# Shaping a helical minibinder for flagellar FliJ

A tryptophan, the only one in the chain, lies at one end of the binding site on the flagellar FliJ protein of Lancefieldella rimae. Phenylalanines sit beside it, and the site continues along a helical surface of mixed aliphatic and charged side chains. Every structure and effect described here comes from prediction, and no binding has been measured.

Target sequence: MSRQTPNTIEELRSAYLKRTGELTDQKQAVQKLKAFWEDFLTQASRISAQTEDDLLFSMGQLEGDDLARLKGVLADVVDARVETRNLIMREIEEAQEEETRLHKRIEELDEEYAYERKRLQMLYEGQKE

Starting binder: MSKKIRKALKKIAKKLRKKSKELEEIFEDGTDDEEVKEIGEDIMEQIEELFQVILDSFDDDDD

Folding the sequences together gives this model.
């Protein structure tokens, strides 16, 4: 039994499983964060849409200075919606990019493990007492 | 959660709450129609709901 082959293959597998497990956990955390922001944006968008519709309807019921002030409030609500959407869309995009990076790193580790395991197996099979 | 986005969302929430107070004045002064006043109250509740969603997102770390 080669001292290098059985222990080295097991050490390689253990290190691989540990590292891919860490990356998988990080990927899952990023996926949960992305889903959180997507749900937040959906809820905020629904509330904002209803608010803006109600403001538009109310503008037909007011005149003069009150109508002008209500138009100002509507503009500010729209600005807040756009600013909130932009902030959250950036967070979602960053999370997606990180998820992609982690997925690619896992694939690279899978390939490295497959290559290195094959190389160590060939060394073990080629060794003689 | 990022402190930068937390601060930005809180600033937006404070601005919206200020507009809710302005809306209260507009509807109090601008109409005697109870249906329109009820819509104004609904708007103020919607803004408060949005404000609360923002606050709930950050209760864990932002006291």
């Amino acid at each position: 039994m080669s001292r290098q082959t059985p222990n080295t293959i097991e050490e390689l597998r253990s290190a691989y499983l540990k590292r891919t497990g860490e990356l998988t956990d990080q990927k899952q955390a990023v996926q949960k964060l992305k889903a959180f922001w997507e749900d937040f944006l959906t809820q905020a968008s629904r509330i904002s849409a209803q608010t803006e519709d109600d403001l538009l309807f109310s503008m037909g019921q007011l005149e003069g200075d009150d109508l002008a002030r209500l138009k100002g409030v509507l503009a500010d609500v729209v600005d807040a919606r756009v600013e909130t959407r932009n902030l959250i869309m950036r967070e979602i995009e960053e999370a997606q990019e990180e998820e992609t990076r982690l997925h690619k790193r896992i694939e690279e580790l899978d390939e490295e493990y497959a290559y290195e395991r094959k190389r160590l197996q060939m060394l073990y099979e080629g060794q003689k007492e | 959660m990022s402190k930068k986005i937390r601060k930005a969302l809180k600033k937006i929430a404070k601005k919206l709450r200020k507009k809710s107070k302005e809306l209260e004045e507009i509807f109090e002064d601008g109409t005697d129609d109870e249906e329109v006043k009820e819509i104004g109250e609904d708007i103020m509740e919607q803004i408060e709901e949005l404000f609360q969603v923002i606050l709930d997102s950050f209760d864990d770390d932002d006291d």

The binder has 63 residues and forms two helices. Each variant is compared with the template, the best design up to that point. Mutations are always in the binder, and the residues they touch belong to the target.

## The face of the first helix

The first variant has isoleucine in place of Leu9, which rests against the target's Trp37, Phe40 and Ile88, and arginine in place of Glu22, which touches Val73. It is a much poorer predicted binder, with no reliable placement on the target. Isoleucine branches closer to the backbone and may fit the aromatic cluster badly, while arginine could be repelled by the target's Arg69. Either mutation might be responsible.

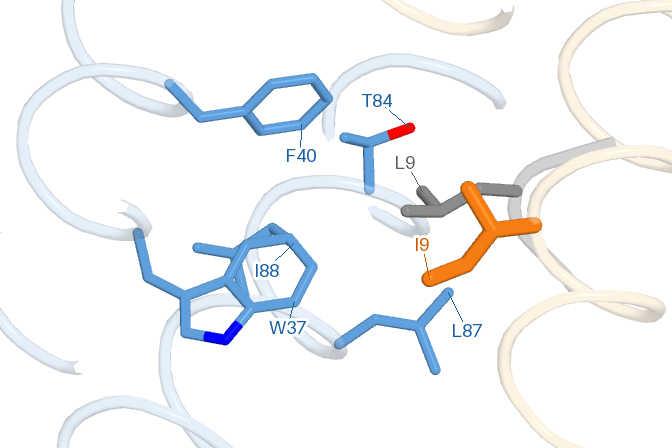
Isoleucine in place of Leu9, overlaid on the template's pose near the target's Trp37, Phe40 and Ile88, with the old side chain gray, the new one orange and target residues blue. These views use one predicted model apiece and draw its polar contacts as dashes; the text goes by what most predictions agree on, which may be fewer bonds.

Next come aspartate in place of Leu16, which contacts the target's Val77 and Ala80, and leucine in place of Ile54, which contacts Phe40. This variant falls far behind in the prediction and has no dependable binding pose. Burying a carboxylate against nonpolar side chains is usually costly, making aspartate the likelier cause, though it is not tested alone.

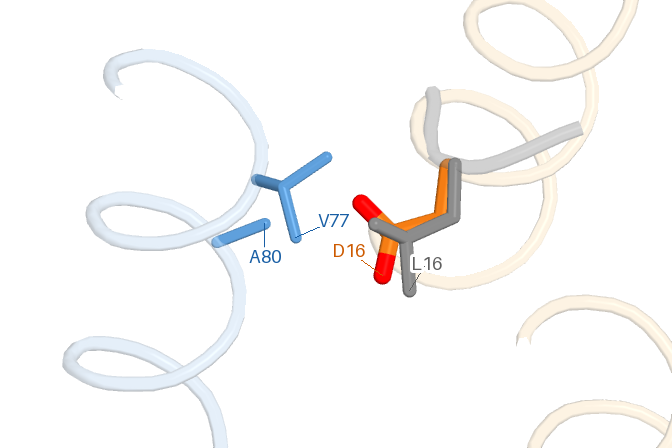
Aspartate in place of Leu16, with the target's Val77 and Ala80.

Another variant combines leucine in place of Ile5, glutamine in place of Ile12 and leucine in place of Ile43. Ile5 touches the target's Trp37, Leu87 and Glu91; Ile12 touches Ala80, Glu83 and Thr84; and Ile43 touches Asp54 and Leu55. Together the mutations are predicted to destabilize the complex severely, leaving its arrangement uncertain. Glutamine makes a hydrophobic position polar, but the leucines also reshape the contact surface.

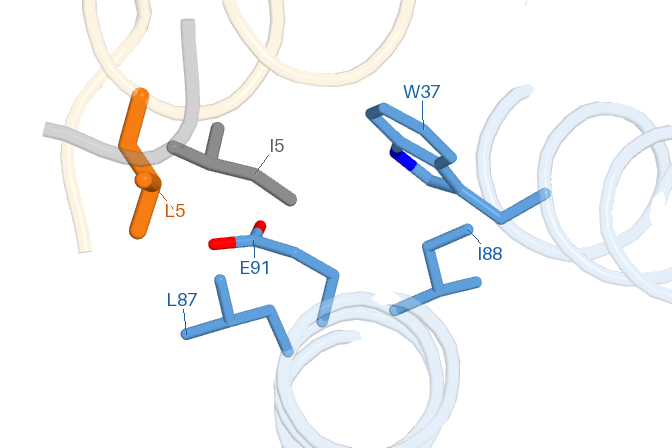
Leucine in place of Ile5, beside the target's Trp37, Leu87 and Glu91.

Leucine in place of Ile5 is then tried alone, at the same contact with the target's Trp37, Leu87 and Glu91. The result is a far poorer predicted binder that cannot be placed with confidence. The contacts offer no explanation, but in this template a change of branching is enough to upset the prediction.

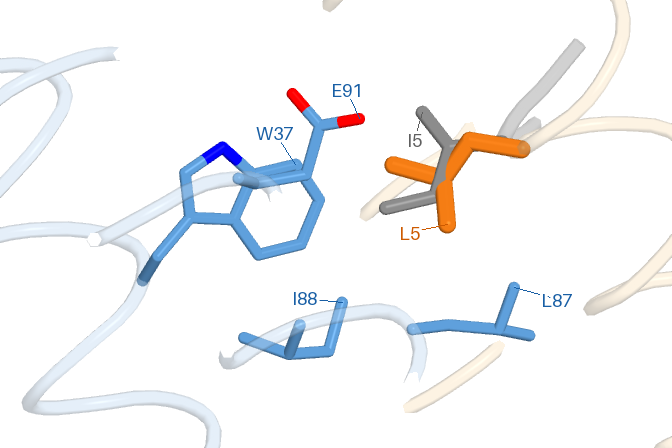
Leucine in place of Ile5 as a single mutation, near the target's Trp37, Leu87, Ile88 and Glu91.

At the other end of the helix, threonine in place of Phe27 replaces a ring that lies against the target's Ser58 and Leu70. The variant comes out far behind, again without a trustworthy pose. A small, polar side chain probably cannot fill the space the ring occupies.

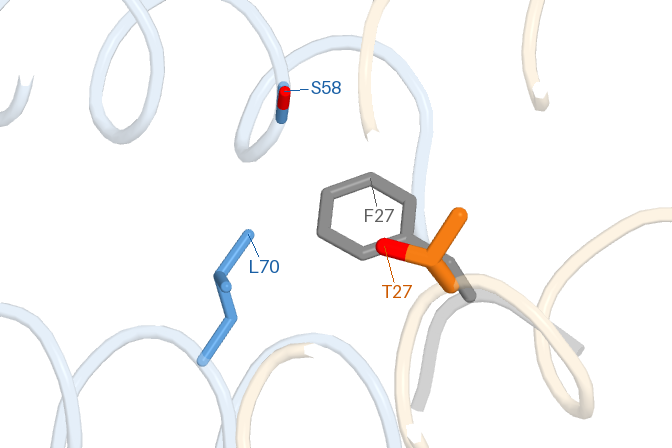
Threonine in place of Phe27, overlaid on the template's pose near the target's Ser58 and Leu70.

## Near the target's aspartates

Glutamate in place of Asp42 lengthens a side chain that only grazes the target's Asp54. This is predicted to destabilize the complex greatly, and no convincing pose emerges. The longer reach may bring like charges together, although that remains a guess without a reliable structure.

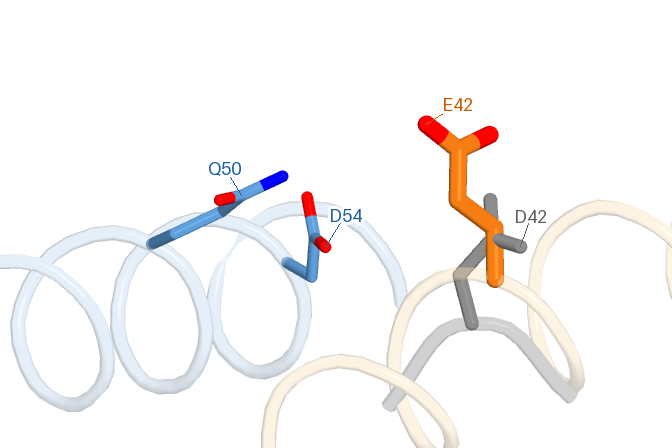
Glutamate in place of Asp42, overlaid on the template's pose near the target's Gln50 and Asp54.

The next variant carries isoleucine in place of Lys19, which forms a salt bridge with the target's Asp76, and alanine in place of Asp60, which has no lasting contact. It is a better predicted binder and becomes the template. Ile19 lies against the target's Asp76 and Val77, and Ala60 meets Phe36. Elsewhere, the binder's Lys15 pairs with the target's Glu83 and Leu9 shifts from Phe40 to Leu87, while contacts with Ala80 are lost. New nonpolar contact plausibly outweighs the lost salt bridge, though the credit cannot be divided between the mutations.

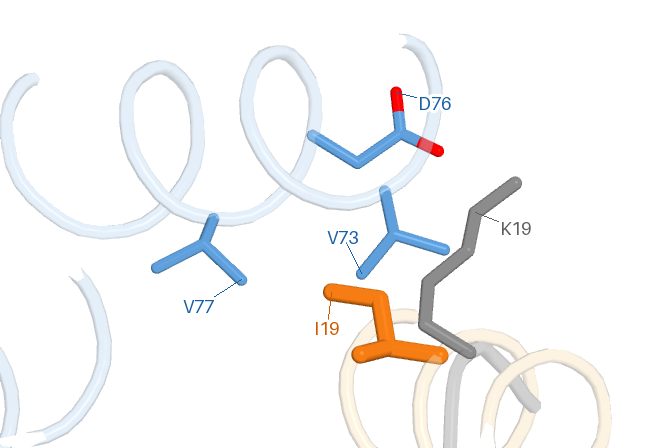
Isoleucine in place of Lys19, with the target's Val73, Asp76 and Val77.

## The patch around the target's Phe40 and Ala44

Leucine in place of Val53 enlarges a residue that touches the target's Phe40 and Gln43. The mutation is predicted to stabilize the complex substantially and is carried forward. Leu53 keeps those contacts and reaches Ala44, while the binder's Ser57 now meets the target's Trp37. The extra carbon appears to fill space that valine leaves open.

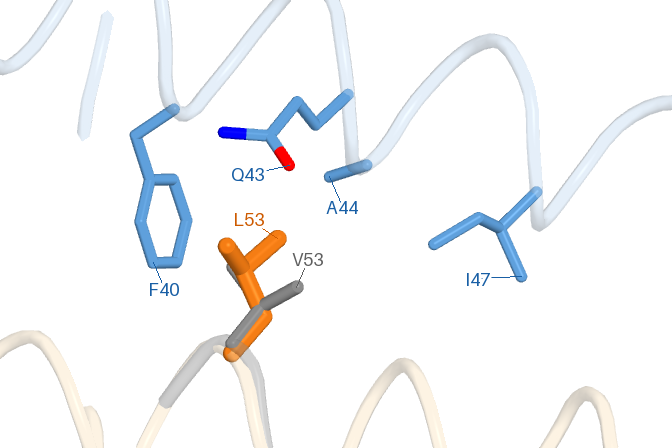
Leucine in place of Val53, among the target's Phe40, Gln43, Ala44 and Ile47.

The following variant has arginine in place of Leu53, glutamate in place of Asp42 and phenylalanine in place of Ile54. Leu53 covers the target's Phe40, Gln43 and Ala44, whereas Asp42 only brushes Asp54 and Ile54 only brushes Phe40. The combination lands far behind in the prediction. Phe54 contacts the target's Phe40 and Thr84, but Arg53 loses Ala44 and approaches Arg46, and Glu42 sits close to Asp54. Repulsion between like charges may outweigh anything the ring adds.

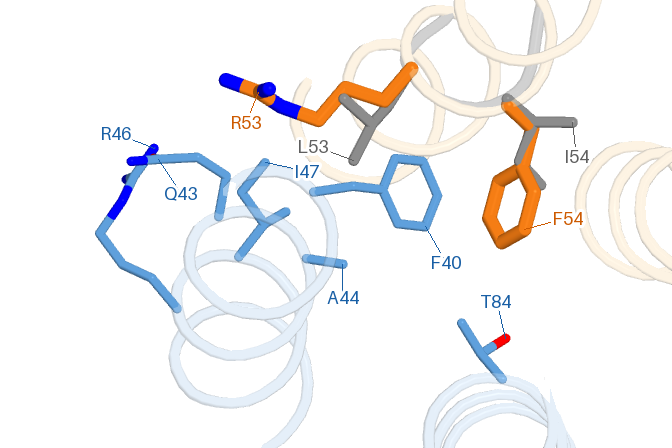
Arginine in place of Leu53 and phenylalanine in place of Ile54, with the target's Phe40, Gln43, Ala44, Arg46, Ile47 and Thr84.

Valine in place of Leu50 shortens a side chain that spans the target's Ala44 and Ile47. Predicted binding is much poorer. Val50 keeps Ile47 but no longer reaches Ala44. As at binder position 53, valine seems too short to cover the small alanine.

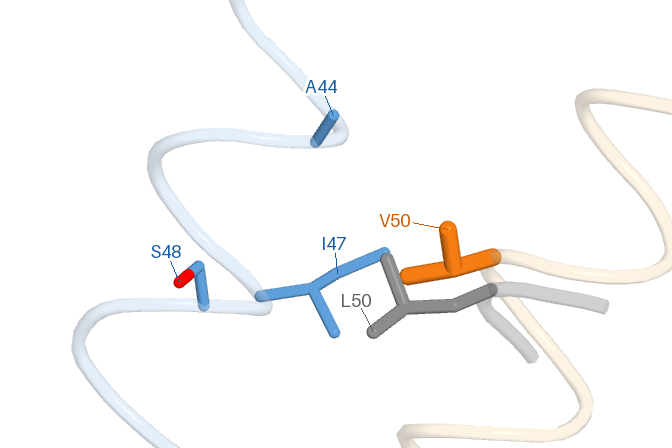
Valine in place of Leu50, near the target's Ala44, Ile47 and Ser48.

## The early turns of the second helix

Leucine in place of Glu35 alters a residue at the fringe of the target's Phe57. The prediction is essentially unchanged, and the template stays. Leu35 does settle against the ring, but this peripheral contact may be too exposed to matter.

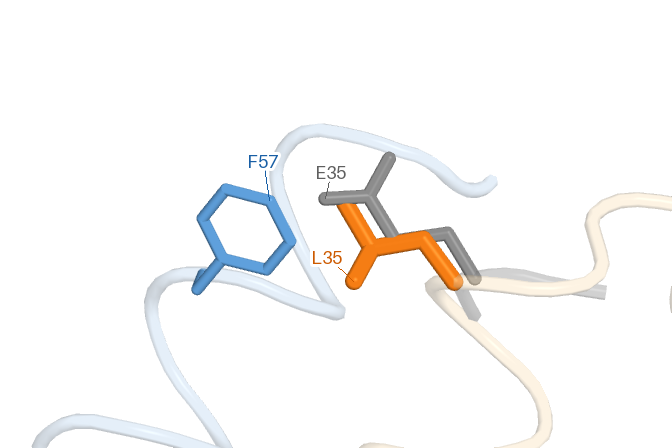
Leucine in place of Glu35, beside the target's Phe57.

With histidine in place of Gln46, the binder exchanges a residue that touches the target's Gln50 and hydrogen-bonds to Asp54 and to the side chain and backbone of Thr51. The variant comes out level with the template and is not adopted. His46 still touches Gln50 and Thr51 but hydrogen-bonds only to Asp54, and the binder's Ile47 gains contact with Thr51. The original hydrogen bonds therefore look at least partly dispensable.

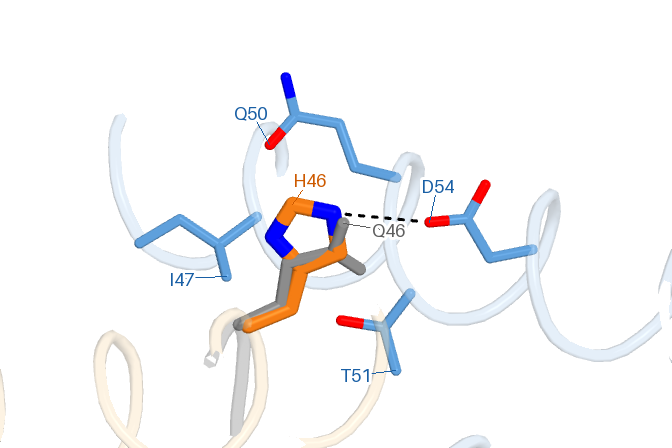
Histidine in place of Gln46, with the target's Ile47, Gln50, Thr51 and Asp54.

## Across both helices

One variant brings together leucine in place of Ile5, aspartate in place of Thr31 and glutamate in place of Leu53. Ile5 meets the target's Trp37, Leu87 and Glu91, Thr31 skims Leu62 from the binder's loop, and Leu53 covers Phe40, Gln43 and Ala44. The complex is predicted to be far less stable, with no well-defined pose. A charge against the target's Phe40 is a plausible cause, but Leu5 has already fared badly alone.

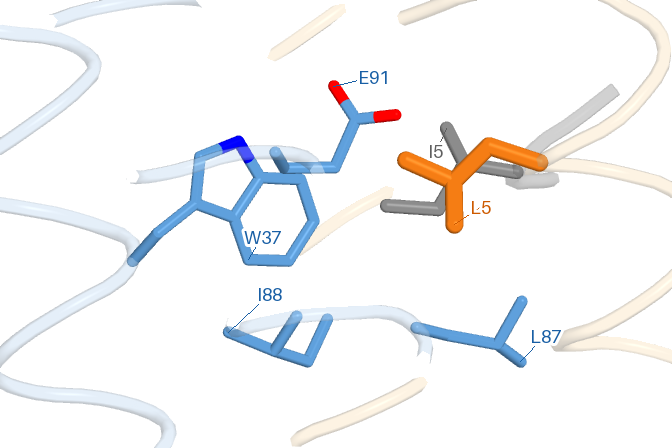
Leucine in place of Ile5, with the target's Trp37, Leu87, Ile88 and Glu91.

Next are glycine in place of Glu25, arginine in place of Leu53 and asparagine in place of Asp63. Glu25 forms a salt bridge with the target's Arg69, Leu53 lies on the Phe40 patch, and Asp63 has no regular partner. This is a much poorer predicted binder. Gly25 loses the bridge, Asn63 stays free, and Arg53 again gives up the target's Ala44 and nears Arg46. The binder's Glu49 pairs with that same Arg46, apparently without compensating. Glycine may also weaken the helix.

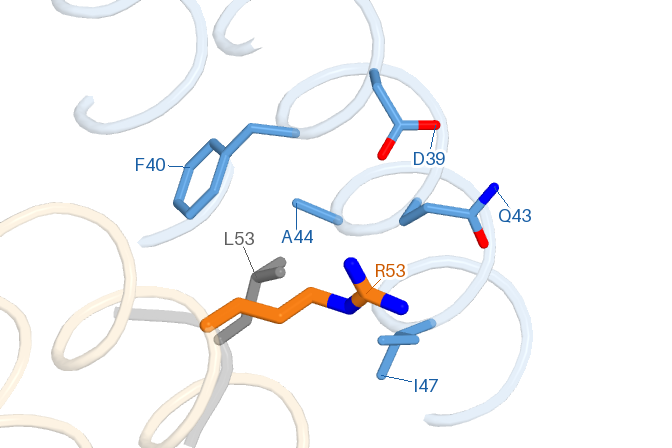
Arginine in place of Leu53, near the target's Asp39, Phe40, Gln43, Ala44 and Ile47.

A further variant has valine in place of Ile12, aspartate in place of Glu25 and lysine in place of Glu35. Ile12 contacts the target's Glu83 and Thr84, Glu25 pairs with Arg69, and Glu35 grazes Phe57. It trails the template by a wide margin in the prediction. Asp25 keeps the salt bridge and Lys35 leans on Phe57, but Val12 loses Thr84, and the binder's Leu9 loses the target's Leu87. Looser packing along the first helix is a reasonable, unproven explanation.

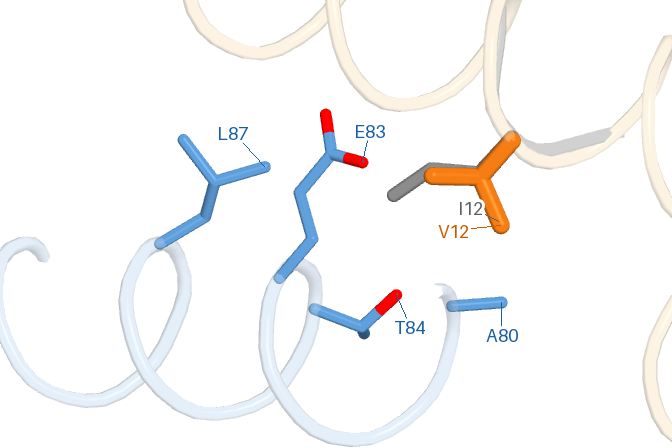
Valine in place of Ile12, with the target's Ala80, Glu83, Thr84 and Leu87.

Leucine in place of Ile5 is next joined by phenylalanine in place of Leu50 and leucine in place of Asp61. Ile5 touches the target's Trp37, Leu87 and Glu91, Leu50 touches Ala44 and Ile47, and Asp61 makes no consistent contact. The variant comes out ahead in the prediction, and all its mutations enter the template. Leu5 keeps the same partners, Phe50 extends to the target's Thr84, and Leu61 covers Leu33, Phe36 and Trp37. The binder's Glu49 also pairs with the target's Arg46, while Leu9 leaves Trp37. The added hydrophobic coverage probably supplies the gain. Leu5, harmful alone in the starting design, may simply be tolerated in this setting.

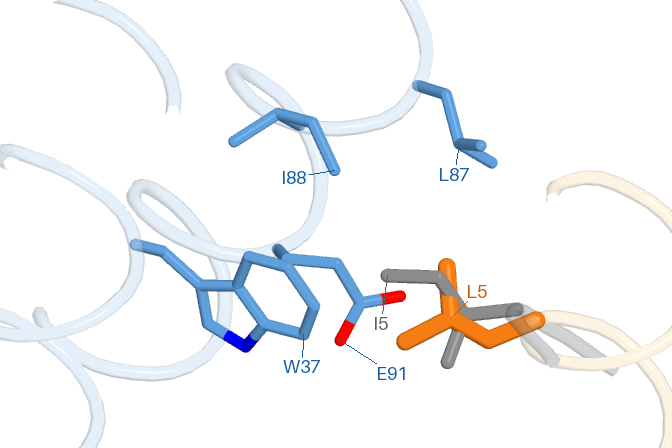
Leucine in place of Ile5, shown against the target's Trp37, Leu87, Ile88 and Glu91.

Then come methionine in place of Lys15, glutamate in place of Ile26 and lysine in place of Ile39. Lys15 forms a salt bridge with the target's Glu83, Ile26 rests against Arg69 and Leu70, and Ile39 against Phe57. These mutations are predicted to destabilize the complex heavily, and the binder's position becomes uncertain. Charging both isoleucine positions likely disrupts the nonpolar contacts near the binder's turn.

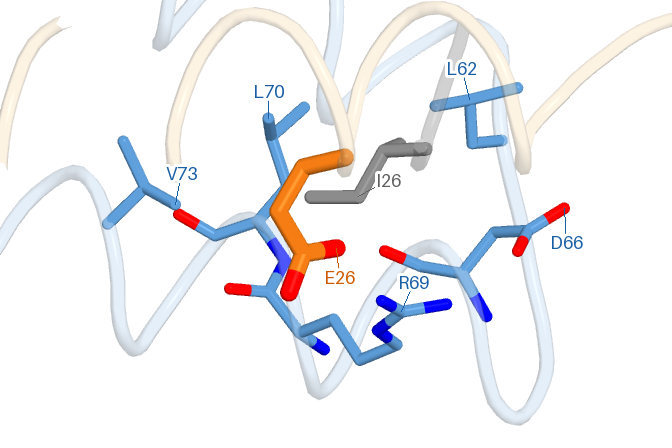
Glutamate in place of Ile26, overlaid on the template's pose near the target's Leu62, Asp66, Arg69, Leu70 and Val73.

Methionine in place of Lys15 is also combined with glutamate in place of Gln46 and isoleucine in place of Leu53. Lys15 pairs with the target's Glu83, Gln46 hydrogen-bonds to Thr51 and Asp54, and Leu53 covers Phe40, Gln43 and Ala44. Predicted binding is about the same, so the template is retained. Met15 contacts the target's Asp79 and Ala80, Glu46 hydrogen-bonds to Gln50 despite sitting near Asp54, and Ile53 keeps leucine's partners. Effects could be cancelling, but the result suggests that the previous variant suffers mainly from its charged replacements.

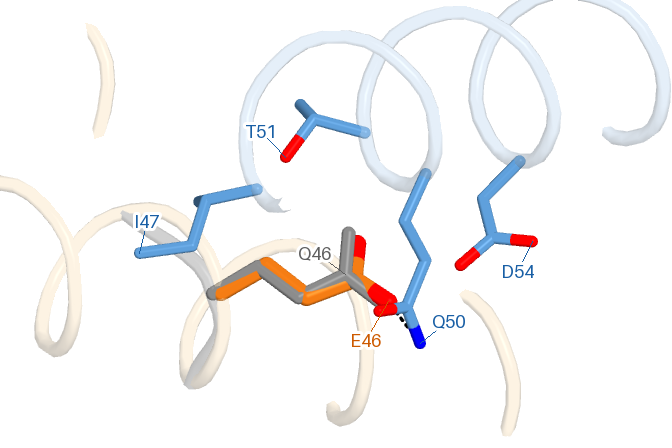
Glutamate in place of Gln46, with the target's Ile47, Gln50, Thr51 and Asp54.

## The whole interface

The best design overall is a far better predicted binder than the start and has a confidently modelled interface. Its new residues are Leu5, Ile19, Phe50, Leu53, Ala60 and Leu61.

Final binder: MSKKLRKALKKIAKKLRKISKELEEIFEDGTDDEEVKEIGEDIMEQIEEFFQLILDSFDALDD

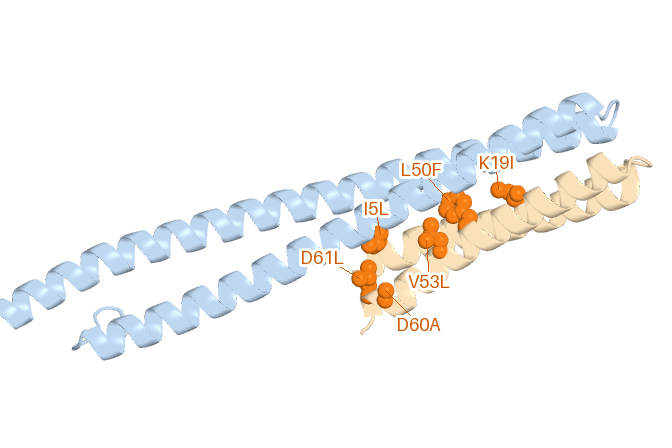
The final complex, with the target pale blue, the binder pale orange and side chains that differ from the start as orange spheres.

The predictions favor broad hydrophobic coverage from the target's Leu33, Phe36 and Trp37 through Phe40, Ala44 and Ile47. The clearest evidence is at binder positions 50 and 53, which need nonpolar side chains large enough to reach the target's Ala44: leucine or phenylalanine at 50, and leucine or perhaps isoleucine at 53. Nonpolar residues at binder positions 19, 60 and 61 also appear helpful, although they are tested only in combinations.

The predictions also favor keeping the binder's Phe27 against the target's Leu70 and, less certainly, bulky aliphatic residues at 9, 12, 16, 26 and 39. Binder position 5 is sensitive to its setting, while 15, 35 and 46 look more permissive. Avoid shrinking or charging the hydrophobic contacts, placing arginine at binder position 53 near the target's Arg46, or lengthening the binder's Asp42 to glutamate beside the target's Asp54.